Substitutions in a minibinder against a DUF2267 domain-containing protein

Target, a DUF2267 domain-containing protein from Candidatus Dojkabacteria bacterium: MTDNSLKQQSPQDNRAAQLREDLQQKIVDIITHKLESGEMTEERAKSIAKMTLAKLPEGISYNELMKVVPTIDHEFEELHNAVLPIVVDYQQKIESQIQSKVSELMKQRKYADALILAKQAIEFESKLRPDKSKPSHNE

Starting minibinder, 87 residues: MEEERESRMRFILEILLASSRISPRARRFIRKLERAVSKREHRGSSRTRRSIIRLLLELAILGGISEEEFDELWDRFERFFRRRRRR

Predicted structure:
């Protein structure tokens, strides 16, 4: 009975499940390391676990996972090193896909379409990046 | 006193295993810890405390229990260790 649910996953859902599991393992590693070193309180570790339960539910789609991942280190900057590689990799894949499409449009002499797509890519890249300037909050 | 603490730890682990929401992966982790507690391989309250916290965090993050289940287990964990006097 339980095995049938695994057969219904799409390739994109399998990718999301693997990425989610990899991220969860990194979070556990960060928390346990910092608890052992004394850098993190038990209350803080509990809070991170609760956030993980809320934001990374089993069965999350790839699209929803990519929306959530960049937000994870907003409240818990301890997780920055787990989040950043995922965001950067996703951003690079999107940039590569768009560059290929723009080049294809340029070869077809569809210059206006190519410009529109390139502008959209710049806006999309800005939305995916965490604020690189100094945040004004420090609580 | 030692037997009483081990009995309460086994009780906590049995409650975890009884949860219908616990994934098979989390069940395997809990069974490993239950066996380790039964063998009395861990001494010192701080080492035991850290081992249980690690398991609870792994269960929550990797095992996918509900937020309500995690809150209850954490509360039972804190009560289990609070009965030992702090200085």
């Amino acid at each position: 009975m339980t095995d049938n649910s695994l057969k219904q996953q799409s390739p994109q859902d399998n990718r999301a499940a693997q990425l989610r599991e990899d991220l969860q393992q990194k979070i556990v590693d960060i928390i346990t390391h910092k608890l052992e070193s004394g850098e993190m309180t038990e209350e803080r570790a509990k809070s991170i676990a609760k956030m993980t339960l809320a934001k990374l539910p089993e069965g999350i789609s790839y699209n929803e996972l990519m929306k959530v991942v960049p937000t994870i280190d907003h409240e818990f900057e301890e997780l920055h090193n787990a989040v950043l590689p995922i965001v950067v990799d996703y951003q690079q894949k999107i940039e590569s896909q768009i560059q290929s499409k723009v080049s294809e449009l340029m070869k077809q002499r569809k210059y206006a379409d190519a410009l529109i797509l390139a502008k959209q890519a710049i806006e999309f890249e800005s939305k995916l990046r965490p604020d690189k300037s100094k945040p004004s909050h420090n609580e | 006193m030692e037997e009483e603490r081990e009995s309460r730890m086994r009780f906590i682990l049995e409650i975890l295993l009884a949860s219908s929401r616990i994934s098979p992966r989390a069940r395997r982790f809990i069974r490993k810890l239950e066996r380790a507690v039964s063998k009395r391989e861990h001494r010192g309250s701080s080492r035991t405390r850290r081992s249980i916290i690690r398991l609870l965090l792994e269960l929550a993050i990797l095992g996918g229990i509900s937020e309500e289940e995690f809150d209850e287990l954490w509360d039972r964990f804190e009560r289990f260790f609070r009965r030992r006097r702090r200085r």

The target site is helical, with nonpolar V28, I31, L35, A45, A49 and L53 among polar Q24 and T32 and charged E21, E36, E42, K46 and K50. The binder meets it mainly through helices 3 and 4. All structures and binding outcomes here come from computation, not measurement. Each variant substitutes binder residues in the baseline, the best design so far.

1. Problem: What does E67→Q + F70→M do in helix 4? Solution: Predicted binding is weaker, so the starting design remains the baseline. Q67 keeps target L53 and adds packing and a backbone hydrogen bond at target K50, but M70 loses the phenylalanine's contact with target K46. A flexible methionine may cover this patch less well than a ring.

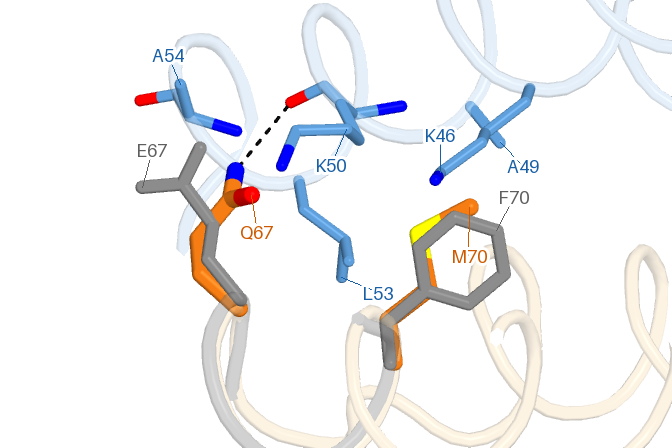
E67→Q + F70→M near target K46, K50 and L53, with old side chains gray, new ones orange and target residues blue. Here and below, any dashes link polar atoms that lie close in one sampled model; some don't hold up in repeat predictions, and the text doesn't count them.

2. Problem: How does R54→S + L57→V fare in helix 3? Solution: It brings a predicted gain and becomes the baseline. S54 gives up a salt bridge to target E36 but still meets T32. Position 57 shifts from target A45 to I31, and binder R50 gains a hydrogen bond to the target's L35 backbone. Smaller side chains may seat the helix better, though neither substitution is tested alone.

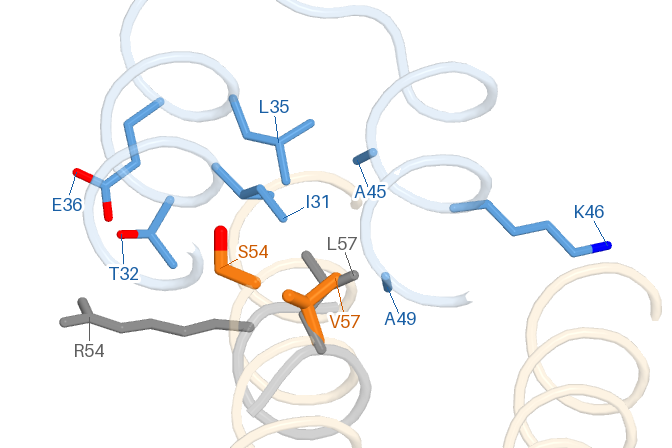
R54→S + L57→V with target I31, T32, L35, E36 and A45.

3. Problem: What follows from V57→W + I61→W in helix 3? Solution: The predicted loss is large, and the variant is dropped. In the baseline, V57 rests on target I31, and I61 on target Q24, V28, A49 and T52. The variant cannot be placed reliably, perhaps because two indole rings are too bulky for this space.

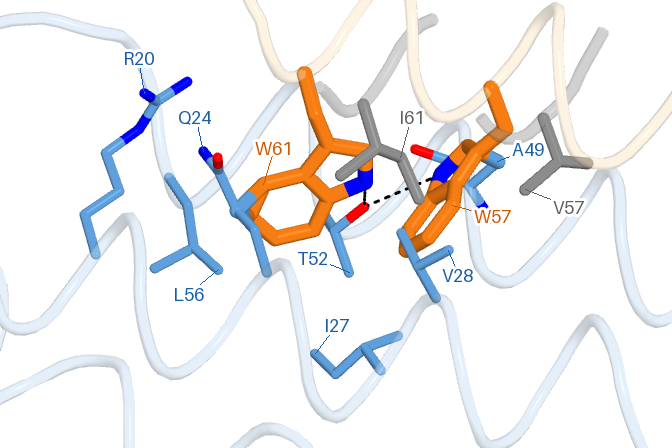
V57→W + I61→W with target Q24, V28, A49 and T52.

4. Problem: How does S54→T + I61→S, in the same helix, compare? Solution: Predicted binding is much weaker, and the baseline stands. T54 only grazes target T32. S61 retains target Q24 and hydrogen-bonds through its backbone to R20 as well, but loses V28, A49 and T52. Binder L62 also leaves target Q25 and V28. Serine probably offers too little nonpolar surface here.

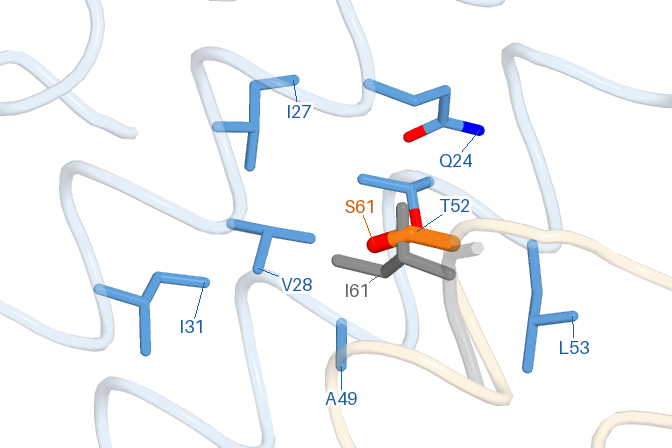
I61→S with target Q24, V28, A49 and T52.

5. Problem: What is the effect of R50→Y + E58→W in helix 3? Solution: The pair is computed to be highly unfavorable and is discarded. Y50 lacks the arginine's hydrogen bond to the target's L35 backbone and merely brushes L35 and E42. W58 meets target V28, as glutamate does. The rings seem to add bulk without useful new packing.

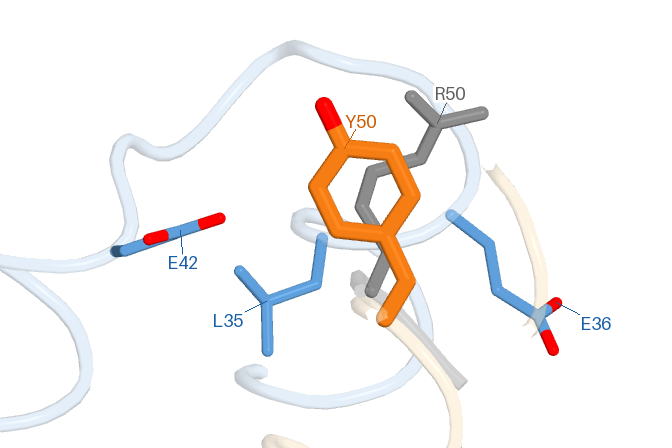
R50→Y with target L35, E36 and E42.

6. Problem: What happens with V57→I + E67→I, in helices 3 and 4? Solution: Predicted binding is essentially unchanged, so the baseline stays. I57 adds target A45 and A49 to I31, while I67 trades target K50 for L53 and A54. Both positions appear to tolerate isoleucine, although opposing effects could cancel.

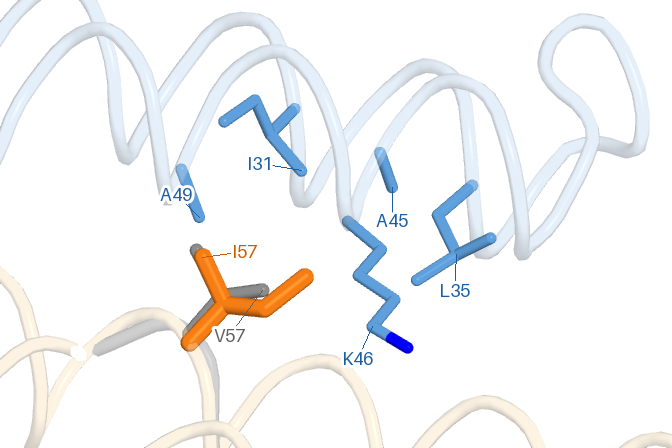
V57→I with target I31, A45 and A49.

7. Problem: How does R49→Y + V57→Q fare in helix 3? Solution: It is predicted to be very harmful and is not kept. No dependable bound arrangement emerges. Tyrosine cannot reproduce the salt bridge from binder R49 to target E42, and glutamine brings a polar amide where valine meets target I31. Either could account for the loss.

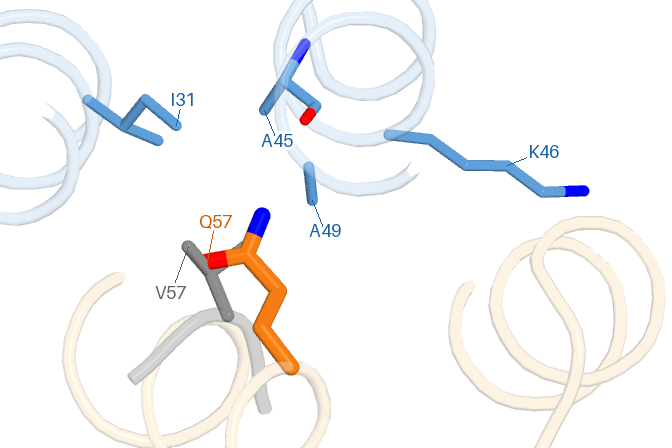
V57→Q overlaid on the baseline pose, with target I31, A45 and A49.

8. Problem: What does R25→K + I61→E do in helices 2 and 3? Solution: A large predicted loss leaves the baseline in place. Binder R25 has no lasting target contact in that baseline, whereas I61 lies against target V28, A49 and T52. The variant's placement is uncertain, but a charge in this largely nonpolar patch is the likelier cause.

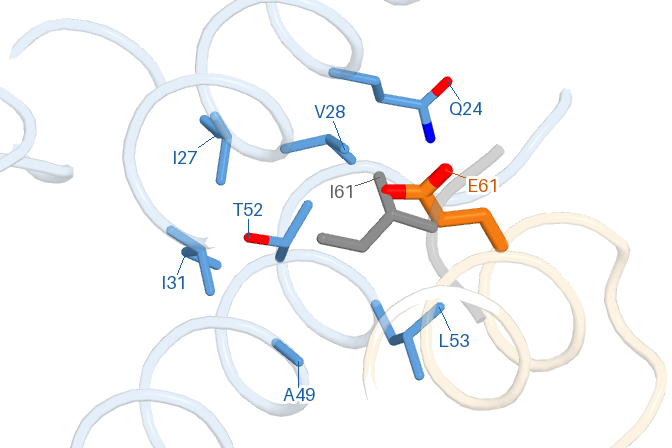
I61→E overlaid on the baseline pose, with target Q24, V28, A49 and T52.

9. Problem: What comes of I53→T + I61→V in helix 3? Solution: It is computed to be unfavorable and is set aside. T53 still meets target L35 and E42, and V61 keeps all of isoleucine's partners. Binder S54 loses target T32, but packing is gained elsewhere. The contacts give no clear explanation; reduced nonpolar surface is one possibility.

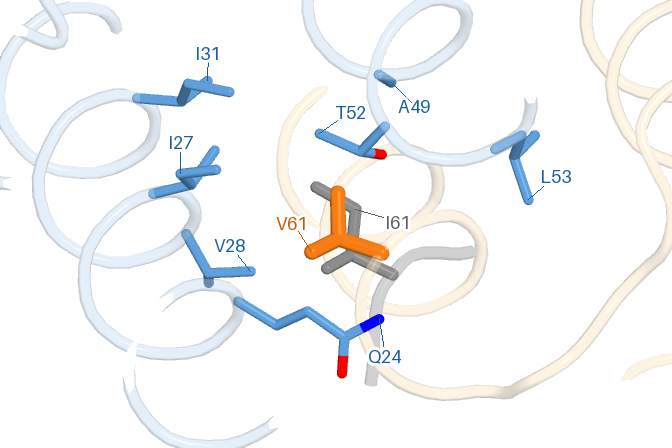
I61→V with target Q24, V28, A49 and T52.

10. Problem: How does R50→K + L62→W, also in helix 3, compare? Solution: Predicted binding is weaker, and the baseline holds. W62 adds target E21 to leucine's partners, but the new lysine misses the hydrogen bond to the target's L35 backbone. Binder S54 and I61 lose target T32 and A49, respectively, suggesting that the helix sits less snugly.

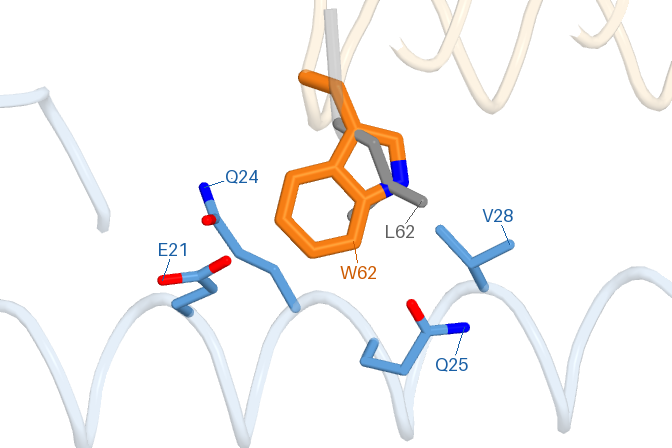
L62→W with target E21, Q24, Q25 and V28.

11. Problem: What happens with F29→I + I53→V, in helices 2 and 3? Solution: A large predicted gain makes this the new baseline. Position 29 has no persistent target contact before or after, and V53 keeps target L35 and E42. Binder E78 no longer sits near the like-charged target E42, which may ease repulsion, but the binder's R50 hydrogen bond and S54 packing also disappear. These contacts explain neither the size of the gain nor which substitution supplies it.

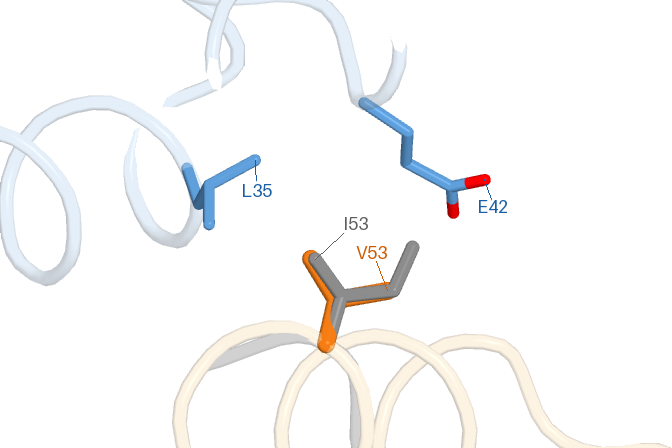
I53→V with target L35 and E42.

12. Problem: What is the effect of F70→E + F77→K in helix 4? Solution: Predicted binding is far weaker, and neither substitution is kept. In the baseline, F70 spans target K46, A49, K50 and L53, while F77 hardly reaches target E42. The variant has no trustworthy placement. Despite the nearby lysines, glutamate probably cannot replace a ring lying along their hydrocarbon stems.

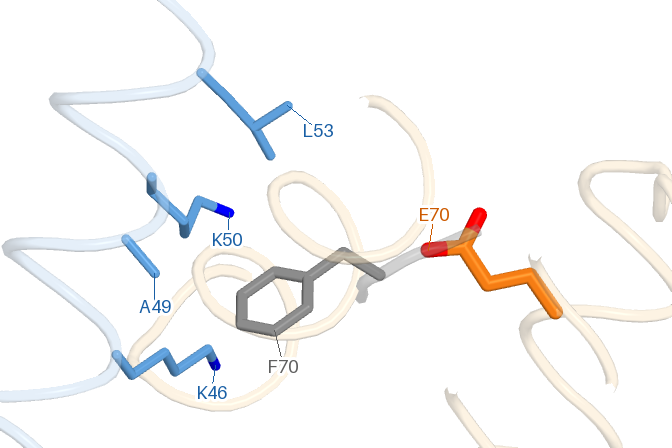
F70→E overlaid on the baseline pose, with target K46, A49, K50 and L53.

13. Problem: What follows from V53→Y + V57→Y in helix 3? Solution: The pair is predicted to be strongly harmful, so the valines stay. V53 fits against target L35 and E42, and V57 now against target I31, A45 and A49. With tyrosines the bound arrangement is unresolved, plausibly because large rings hold the helices apart.

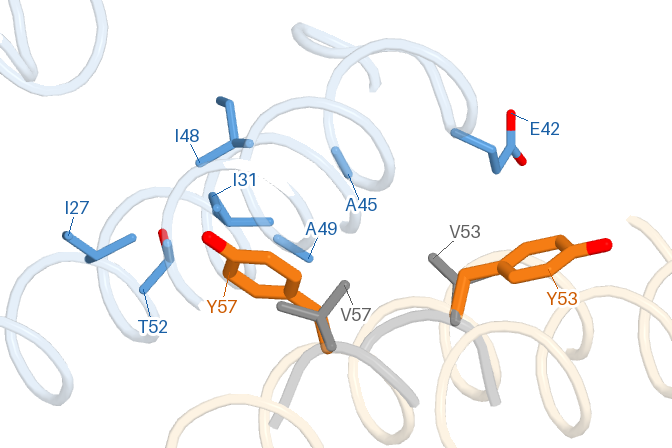
V53→Y + V57→Y with target I31, E42, A45 and A49.

14. Problem: What does S46→P + E58→K do in helix 3? Solution: It is predicted to be harmless but no improvement, and the baseline stays. Neither residue at 46 engages the target consistently, and K58 meets target V28 as glutamate does. That contact probably depends on the side chain's stem more than its charge.

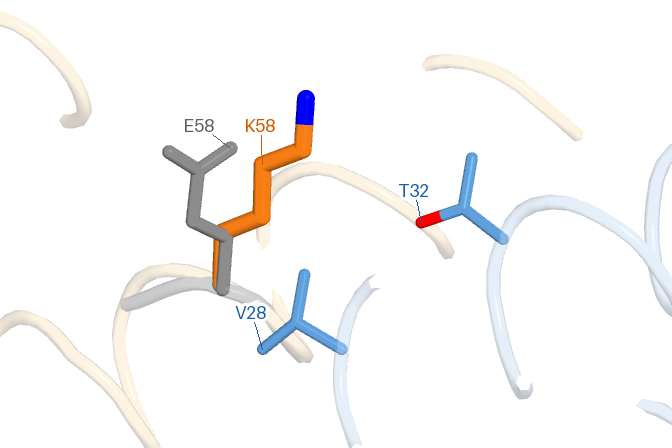
E58→K with target V28 and T32.

15. Problem: How does M9→I + S54→A fare, in helices 1 and 3? Solution: There is no clear predicted gain or loss, so it is not adopted. Position 9 remains without a stable target partner. Binder A54 settles against target T32, and binder R50 regains its hydrogen bond to the target's L35 backbone, suggesting that neither contact is decisive.

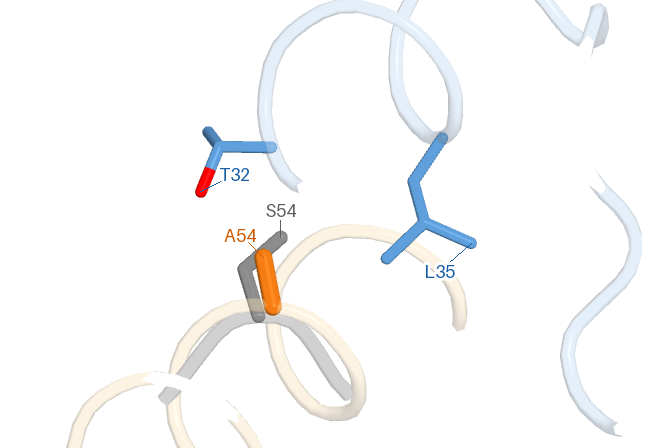
S54→A with target T32 and L35.

16. Problem: What comes of E58→K + D71→E, in helices 3 and 4? Solution: The pair is computed to be roughly neutral, and the baseline stands. K58 again meets target V28, while E71 keeps the salt bridge to target K50 and adds one to K46. Competition from water may limit the value of an extra surface ion pair.

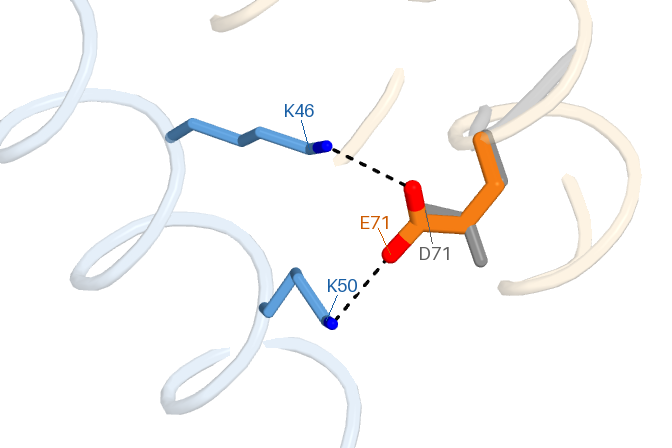
D71→E with target K46 and K50.

The best design is variant 11, which carries F29→I + I53→V + R54→S + L57→V. Its predicted binding is much stronger than the starting design's, and its interface is modelled with confidence.

Final sequence: MEEERESRMRFILEILLASSRISPRARRIIRKLERAVSKREHRGSSRTRRSIVSLLVELAILGGISEEEFDELWDRFERFFRRRRRR

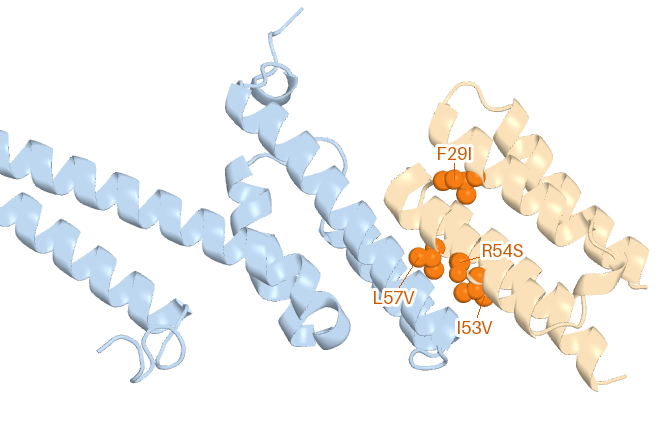
The final complex, with the target pale blue, the binder pale orange and side chains that differ from the start as orange spheres.

The predictions favor compact nonpolar side chains along binder helix 3: valine at 53 against target L35 and E42, valine or perhaps isoleucine at 57 against target I31, A45 and A49, and isoleucine at 61 against target Q24, V28, A49 and T52. Binder L62 extends this surface over target Q24, Q25 and V28. In helix 4, they favor phenylalanine at 70 across target K46, A49, K50 and L53, beside binder W74, which is never varied.

Around this core, the modelled salt bridges join binder R25 to target E21, binder R49 to target E42, and binder E67 and D71 to target K50. Binder position 54 accepts serine or alanine, and 58 accepts either charge.

The predictions disfavor large aromatics at binder 53, 57 and 61, and polar or charged replacements at 57, 61 and 70. Because substitutions come in pairs, these preferences are inferences, and added contacts alone do not assure a predicted gain.